The target is a type VI secretion system effector of the Hcp1 family, from Fimbriimonas ginsengisoli.

Target sequence: MPIYMNLQGIEGDSTSEQFRNWFEVSSFSWGETQAASQSGGGGGAGKVHFQDLNITKRAGKGSPLLMLACASGRHLPAVQLVVTNAHGNHDRVFERFTLTDVLISSYQIEGDWASNPTDSLSLNFAKIQFEQAVGRGDGSVDFQSASWDARANKGG

Starting binder, 85 residues: SAEEARERAEREVREEVYEMLEEYKRARRRVSSLSEEAHEAIDELIDRAAEEVLEEALSESRAAGRPPPEPAAVAVHVLQRAMAS

This is the structural model for those sequences.
């Protein structure tokens, strides 16, 4: 399943007709942890902590600019990550993550001259929206979605 | 010939690396408050590192019988070396 990422203001190498100049992503990981609260003495759940979204990709033309964005602490207005699968003559979006007010919190490159180097980066964000395609009985597709404000620790 | 193809490939890597580094230099000027003199000093470190890293990467790849290196990997190594100096 091809994975594509758009970082507003930084171009990648994708030649996909649908995702031209997006980044082709090798893998991503994202998770959240419910922290147990010790204050108040109750058995209630603590605040949810969102981990940064982690990305691996092959090094490409955008890699120096990703390094600069990380080093400068520049916030990107939006990042989209799409998980696709083949459907007819194009890729159909199966899952979409939309991150708002994104900081590249880490950037690393691994590998040597002999291999296809891998970029690893972490994305810290203010808000995240997750959408997943759900089939309808008539052949159409709906999206189910959820959103969360990571810096205010509230959901929508 | 194979040698001519190799030389073209190596030239393309050099060109692509310098193109990426020039874009980095322009982007740095847009996002930082450094003086132009400071920017020029950093550019000189980058250019020196680029000559060294490209020679090392191309020579090593040729000696090992491998294809020329990925330009982006070289460009990132150039920046890392320049920033460590």
């Amino acid at each position: 399943m091809p994975i594509y990422m758009n970082l507003q203001g930084i171009e990648g190498d994708s030649t996909s007709e649908q995702f031209r100049n997006w980044f082709e992503v090798s893998s991503f990981s994202w998770g959240e942890t419910q922290a147990a609260s010790q204050s108040g003495g109750g058995g209630g759940a603590g605040k949810v902590h969102f981990q940064d979204l982690n990305i691996t990709k092959r090094a490409g033309k955008g890699s120096p600019l990703l390094m600069l964005a990380c080093a400068s602490g520049r916030h990107l207005p939006a990042v989209q990550l799409v998980v696709t699968n083949a459907h007819g003559n194009h890729d159909r979006v199966f899952e979409r993550f939309t991150l708002t007010d994104v900081l590249i919190s880490s950037y690393q490159i691994e590998g040597d001259w002999a291999s296809n180097p891998t970029d690893s980066l972490s994305l810290n964000f203010a808000k995240i929206q997750f959408e997943q395609a759900v089939g309808r009985g008539d052949g159409s597709v709906d999206f189910q979605s959820a959103s969360w404000d990571a810096r205010a620790n509230k959901g929508g | 010939s194979a040698e001519e193809a190799r030389e073209r490939a190596e030239r393309e890597v050099r060109e692509e690396v310098y193109e990426m580094l020039e874009e980095y230099k322009r982007a740095r000027r847009r996002v930082s408050s450094l003086s132009e003199e400071a920017h020029e000093a950093i550019d000189e470190l980058i250019d020196r590192a680029a000559e060294e890293v490209l020679e090392e990467a191309l020579s090593e790849s040729r000696a090992a019988g491998r294809p020329p290196p990925e330009p982006a990997a070289v460009a990132v190594h150039v920046l890392q070396r320049a920033m460590a100096s």

Every structure and every binding effect described here is a computational inference, not a laboratory observation.

The first mutant changes the starting design, our first template, at three places: E23N in helix 1, E60K in helix 2 and A73S in helix 3. It scores below the template, which stays in place. In the template, E23 packs against the target's L65, E60 hydrogen-bonds to W113, and A73 sits against P117. The mutant has no reliably modelled interface, so its new contacts are unknown. Swapping the negative charge at 60 for a positive one may cost the W113 hydrogen bond, but the three mutations can't be separated.

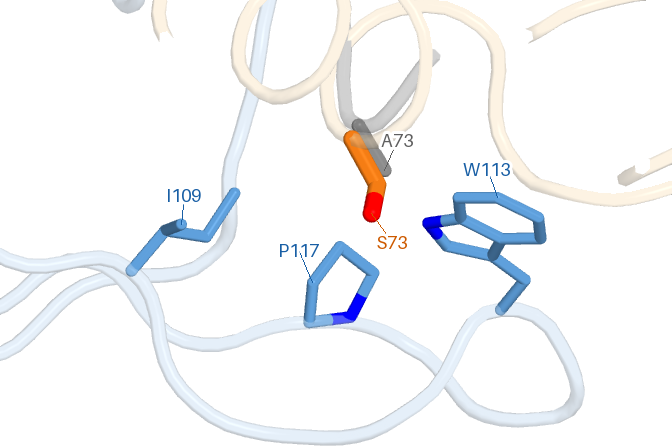
Close-up of A73S, with the old side chain in gray, the new one in orange and the target's I109, W113 and P117 in blue. The close-ups each come from a single predicted structure, whose polar contacts are dashed; only those that persist from model to model count as bonds in the text.

The next mutant carries one mutation, E70Y, in the loop before helix 3. Predicted binding is improved, and this becomes the template. E70 touches only the target's P117, whereas Y70 lies along A114, S115, N116 and P117, and its backbone hydrogen-bonds with that of W113. E60 loses its packing on W113 in exchange. A likely reason for the gain is size: the large aromatic ring covers more of this target loop than glutamate does.

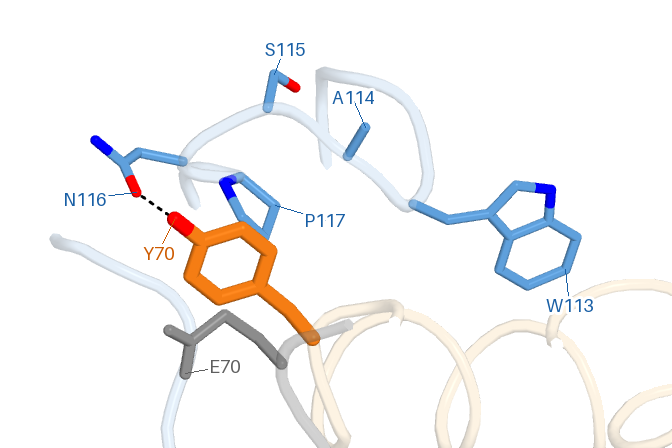
Close-up of E70Y beside the target's W113, A114, S115, N116 and P117.

M20L/A27S/A72L comes next, with two mutations in helix 1 and one at the start of helix 3. It is a far poorer predicted binder, and the template is kept. M20 packs on the target's K61 and P64, A27 only grazes L65 and L68, and A72 rests on A59 and G60. The model can't place the mutant with confidence. Leucine at 72 may be too bulky beside A59 and G60, though the other two mutations could also be at fault.

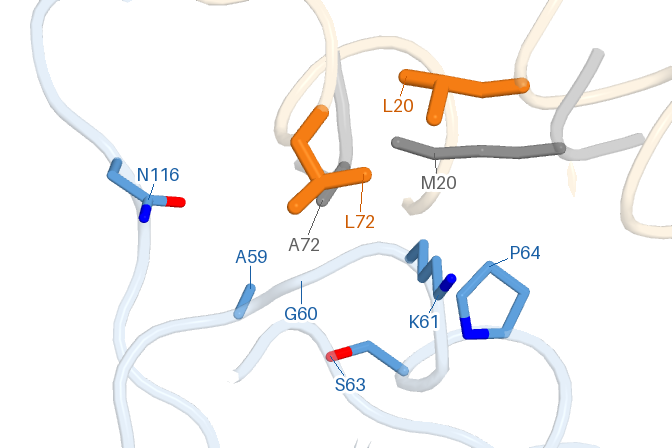
Close-up of M20L and A72L with the target's A59, G60, K61, S63, P64 and N116.

M20F/H39Q/Y70S again alters position 20, along with helix 2 and the loop tyrosine. It scores far below the template, which doesn't change. H39 has no steady contact with the target, so M20 and Y70 are the likelier sources of trouble. Serine is much smaller than tyrosine and would probably leave much of the 114–117 stretch uncovered, but the mutant's pose is too uncertain to confirm this.

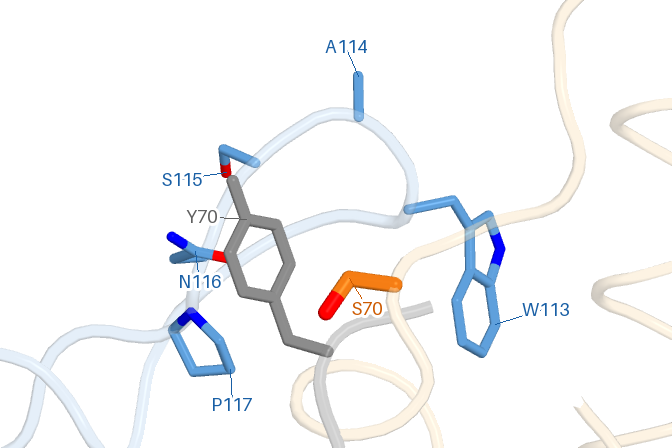
Close-up of Y70S with the target's W113, A114, S115, N116 and P117.

Next is A38E/R66K/P69I, with one mutation in helix 2 and two in the loop before helix 3. It is expected to be a stronger binder and becomes the template. The contacts don't readily say why. Position 38 doesn't steadily touch the target before or after, K66 loses the hold R66 had on A114, and I69 only brushes W113, where P69 packed. Elsewhere, E56 now packs on W113 and V76 on P64. No single mutation can claim the credit.

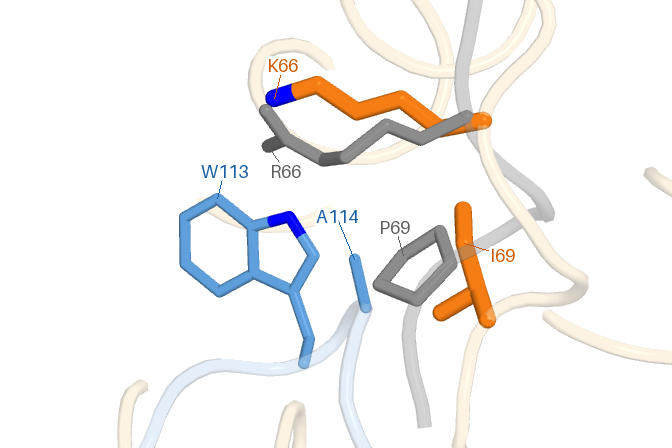
Close-up of R66K and P69I near the target's W113 and A114.

S61T/H77R pairs a helix 2 mutation with one in helix 3. The pair is inferior by the score, so the template stands. T61 gains a light touch on the target's W113 and A114, R77 packs on W113 just as H77 did, and Y70 picks up a hydrogen bond to N116. Against that, A73 no longer packs on W113. These small shifts don't clearly explain the result.

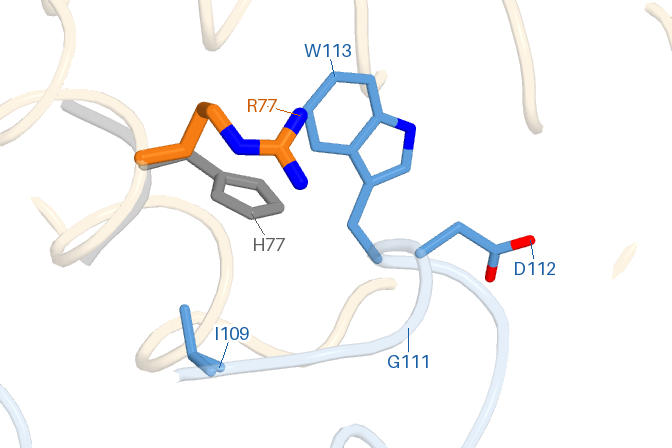
Close-up of H77R with the target's I109, G111, D112 and W113.

E23Y/Y70S joins a helix 1 mutation to the loop change from tyrosine to serine. Predicted binding is greatly reduced, and the template holds. The template's E23 packs on the target's L65, while Y70 spans A114 to P117. No dependable pose emerges for the mutant. The loss of the large aromatic side chain at 70 is again a plausible cause, though E23Y may contribute.

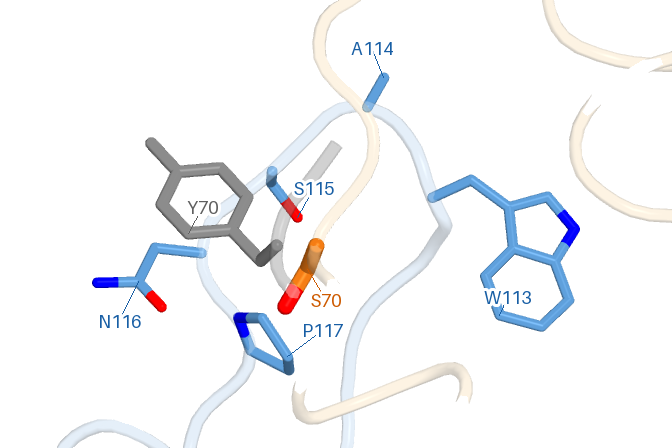
Close-up of Y70S with the target's W113, A114, S115, N116 and P117.

H77R/M83E places two mutations in helix 3. This mutant scores above the template and replaces it. R77 keeps the packing on the target's W113, and E60 packs there again too. M83 packs on M67, a contact that E83 nearly gives up. A positively charged arginine can sit favorably against an aromatic ring such as tryptophan, which may help here. Still, H77R also appeared in the weaker-scoring pair with S61T, so its own effect isn't isolated.

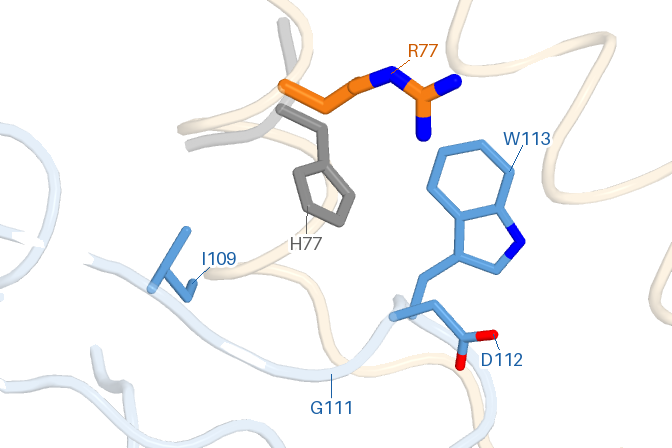
Close-up of H77R with the target's I109, G111, D112 and W113.

A73D is a single mutation in helix 3. It is a much poorer predicted binder, and the template remains. A73 packs on the target's W113 and P117, and the mutant has no trustworthy pose to compare. The likely problem is charge: aspartate brings a negative, water-loving group to a spot lined by an aromatic ring and a proline.

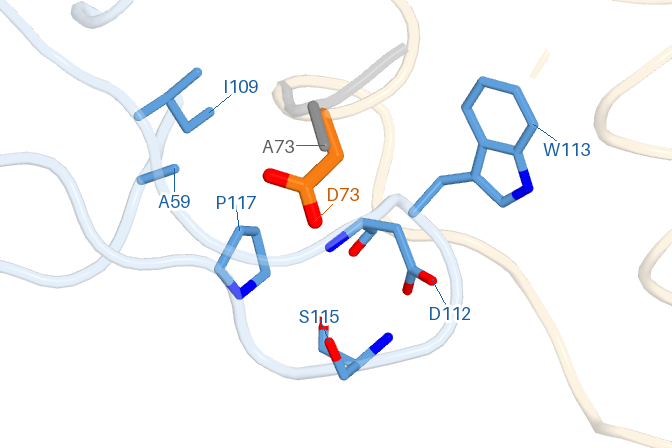
Close-up of A73D, laid onto the earlier design's pose, with the target's A59, I109, D112, W113, S115 and P117.

V31E/A73L combines a helix 1 mutation with a larger side chain at 73. The double mutant scores below the template, which is retained. E31 forms a salt bridge with the target's R74 but gives up V31's packing on L68. L73 gains I109 and keeps P117, yet loses W113. V53 also lets go of W113, and Y70 loses its backbone hydrogen bond there and its contact with A114. The new salt bridge probably doesn't make up for the lost packing.

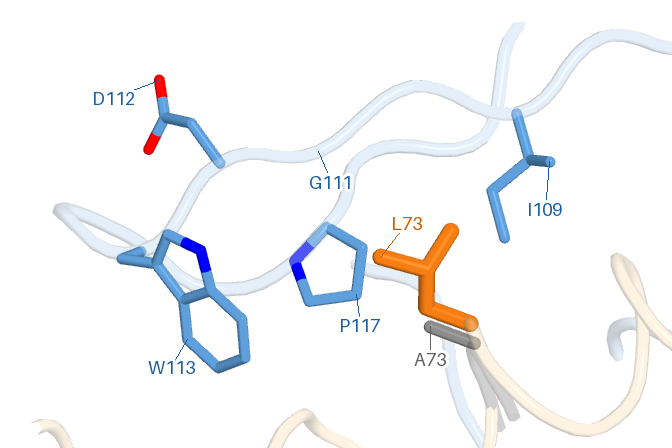
Close-up of A73L with the target's I109, G111, D112, W113 and P117.

P68V/I69P/A73L sets the same leucine beside two loop mutations, one of which restores the original proline at 69. Predicted binding is improved, and this mutant becomes the template. L73 now packs on the target's I109, D112, W113 and P117, a wider reach than A73 had. P69 packs on W113, as I69 did, and V68 only skims it. The V53 and Y70 contacts lost in the previous mutant are lost here too. Leucine's larger nonpolar surface may pay for them, but the three mutations arrive together.

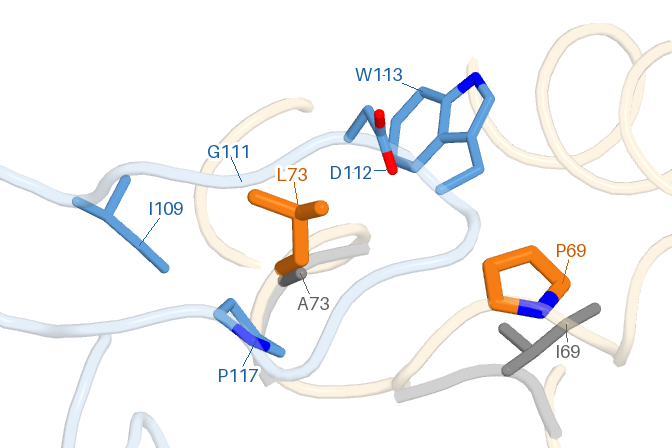
Close-up of I69P and A73L with the target's I109, G111, D112, W113 and P117.

R77M tests position 77 alone. It is expected to be a far weaker binder, so the template is unchanged. R77 packs on the target's W113, while M77 makes no steady contact at all. Methionine is nonpolar and fairly long, but it lacks arginine's charge, which probably matters beside the tryptophan ring.

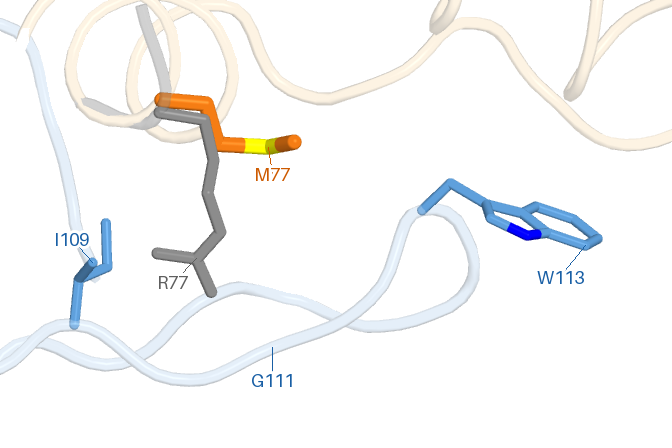
Close-up of R77M with the target's I109, G111 and W113.

Q80R is another single mutation in helix 3. It scores far below the template, which stays. Q80 lightly touches the target's M67 and I109, and R80 packs more firmly on M67. More contact doesn't bring a higher score here, perhaps because a positive charge is poorly suited to these nonpolar neighbors.

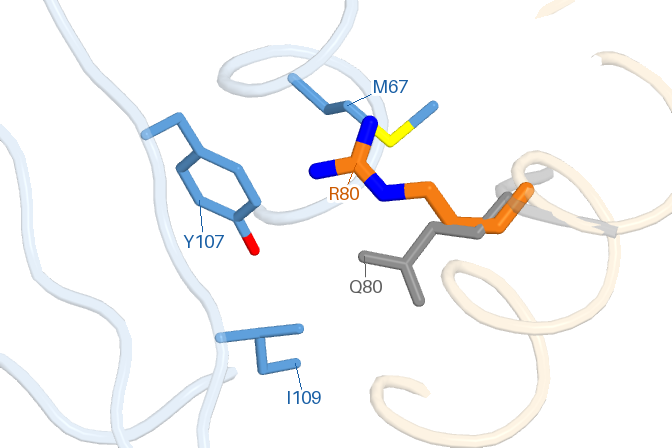
Close-up of Q80R with the target's M67, Y107 and I109.

A72S/R77S puts serine at two helix 3 positions. The result is far inferior by the score, and the template is kept. S72 still packs on the target's A59 and G60, and S77 still packs on W113, so the listed contacts don't explain the drop. The loss of arginine's size and charge at 77 is one possible reason.

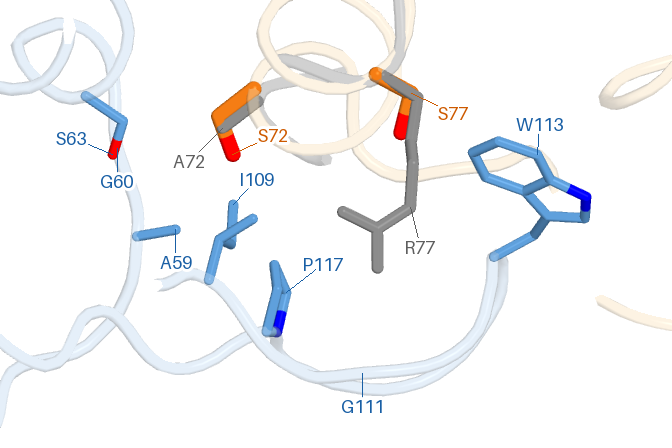
Close-up of A72S and R77S with the target's A59, G60, S63, I109, G111, W113 and P117.

V76L adds a single carbon to a side chain in the middle of helix 3. Predicted binding is sharply reduced, and the template survives. V76 packs on the target's S63 and I109. The mutant can't be placed with confidence, but even this small increase in size may be more than the site accommodates.

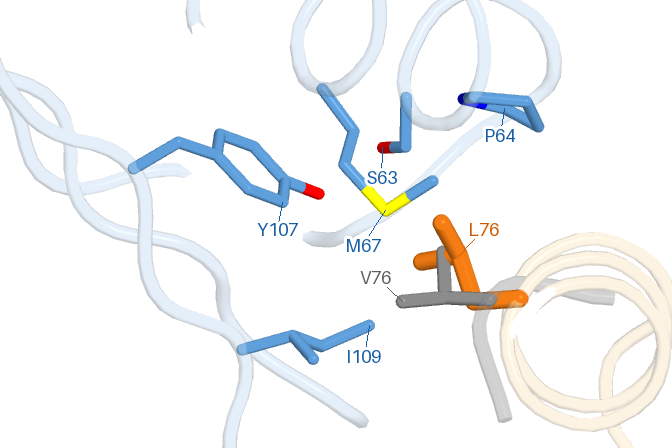
Close-up of V76L with the target's S63, P64, M67, Y107 and I109.

L73A/R77Y shrinks one helix 3 side chain and makes its neighbor aromatic. It is a far poorer predicted binder, and the template stays. A73 keeps only P117 of the four target residues L73 touches, while Y77 still packs on W113. V53 returns to W113, Y70 regains its backbone hydrogen bond there, and Q80 packs on M67. Those gains evidently don't compensate, perhaps because so much nonpolar surface is lost at 73.

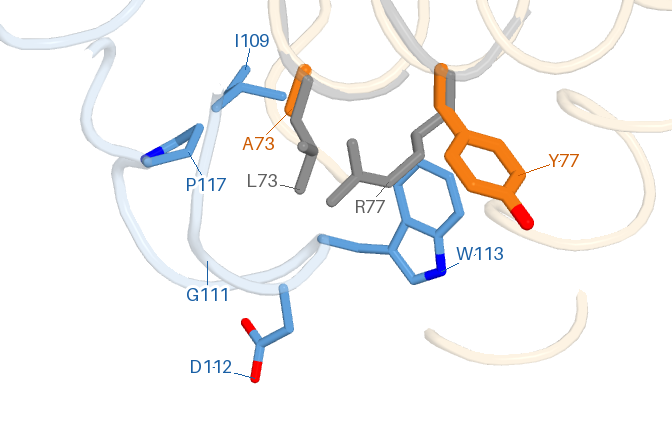
Close-up of L73A and R77Y with the target's I109, G111, D112, W113 and P117.

The overall best is therefore the P68V/I69P/A73L mutant, which also carries E70Y, A38E, R66K, H77R and M83E from earlier rounds. It scores far above the starting design, and its interface is modelled with confidence.

Best design: SAEEARERAEREVREEVYEMLEEYKRARRRVSSLSEEEHEAIDELIDRAAEEVLEEALSESRAAGKPVPYPALVAVRVLQRAEAS

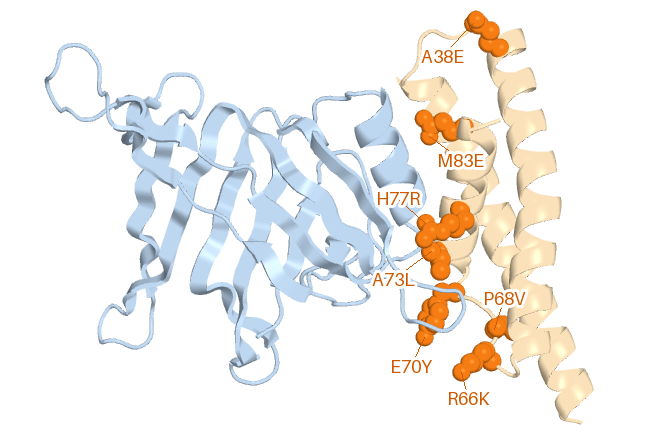
The whole complex, with the target in pale blue, the binder in pale orange and the side chains that differ from the start as orange spheres.

The predictions favor a binder that closes around the target's W113 and the loop after it, with helix 3 doing much of the work. Position 70 favors a large aromatic: tyrosine improves the score by itself, and both mutants that replace it with serine fall far behind, though each carries other mutations. Position 77 favors arginine against W113. Methionine alone is much worse there, and serine and tyrosine also fail, in pairs.

Position 73 wants a nonpolar side chain. Aspartate is clearly disfavored, while leucine looks useful in the best design but not alongside V31E. Position 76 should stay valine, and position 80 should not become arginine; each of those rests on a single mutation tested alone.

Other advice is more tentative. Keeping M20 against K61 and P64, E23 against L65, small A72 against A59 and G60, and E60 on W113 is consistent with the results, but every change at these positions came with others. Position 69 tolerates both proline and isoleucine in improved designs. The broad lesson is to cover W113 and its loop generously, keep negative charge away from position 73, and not to count contacts alone as success.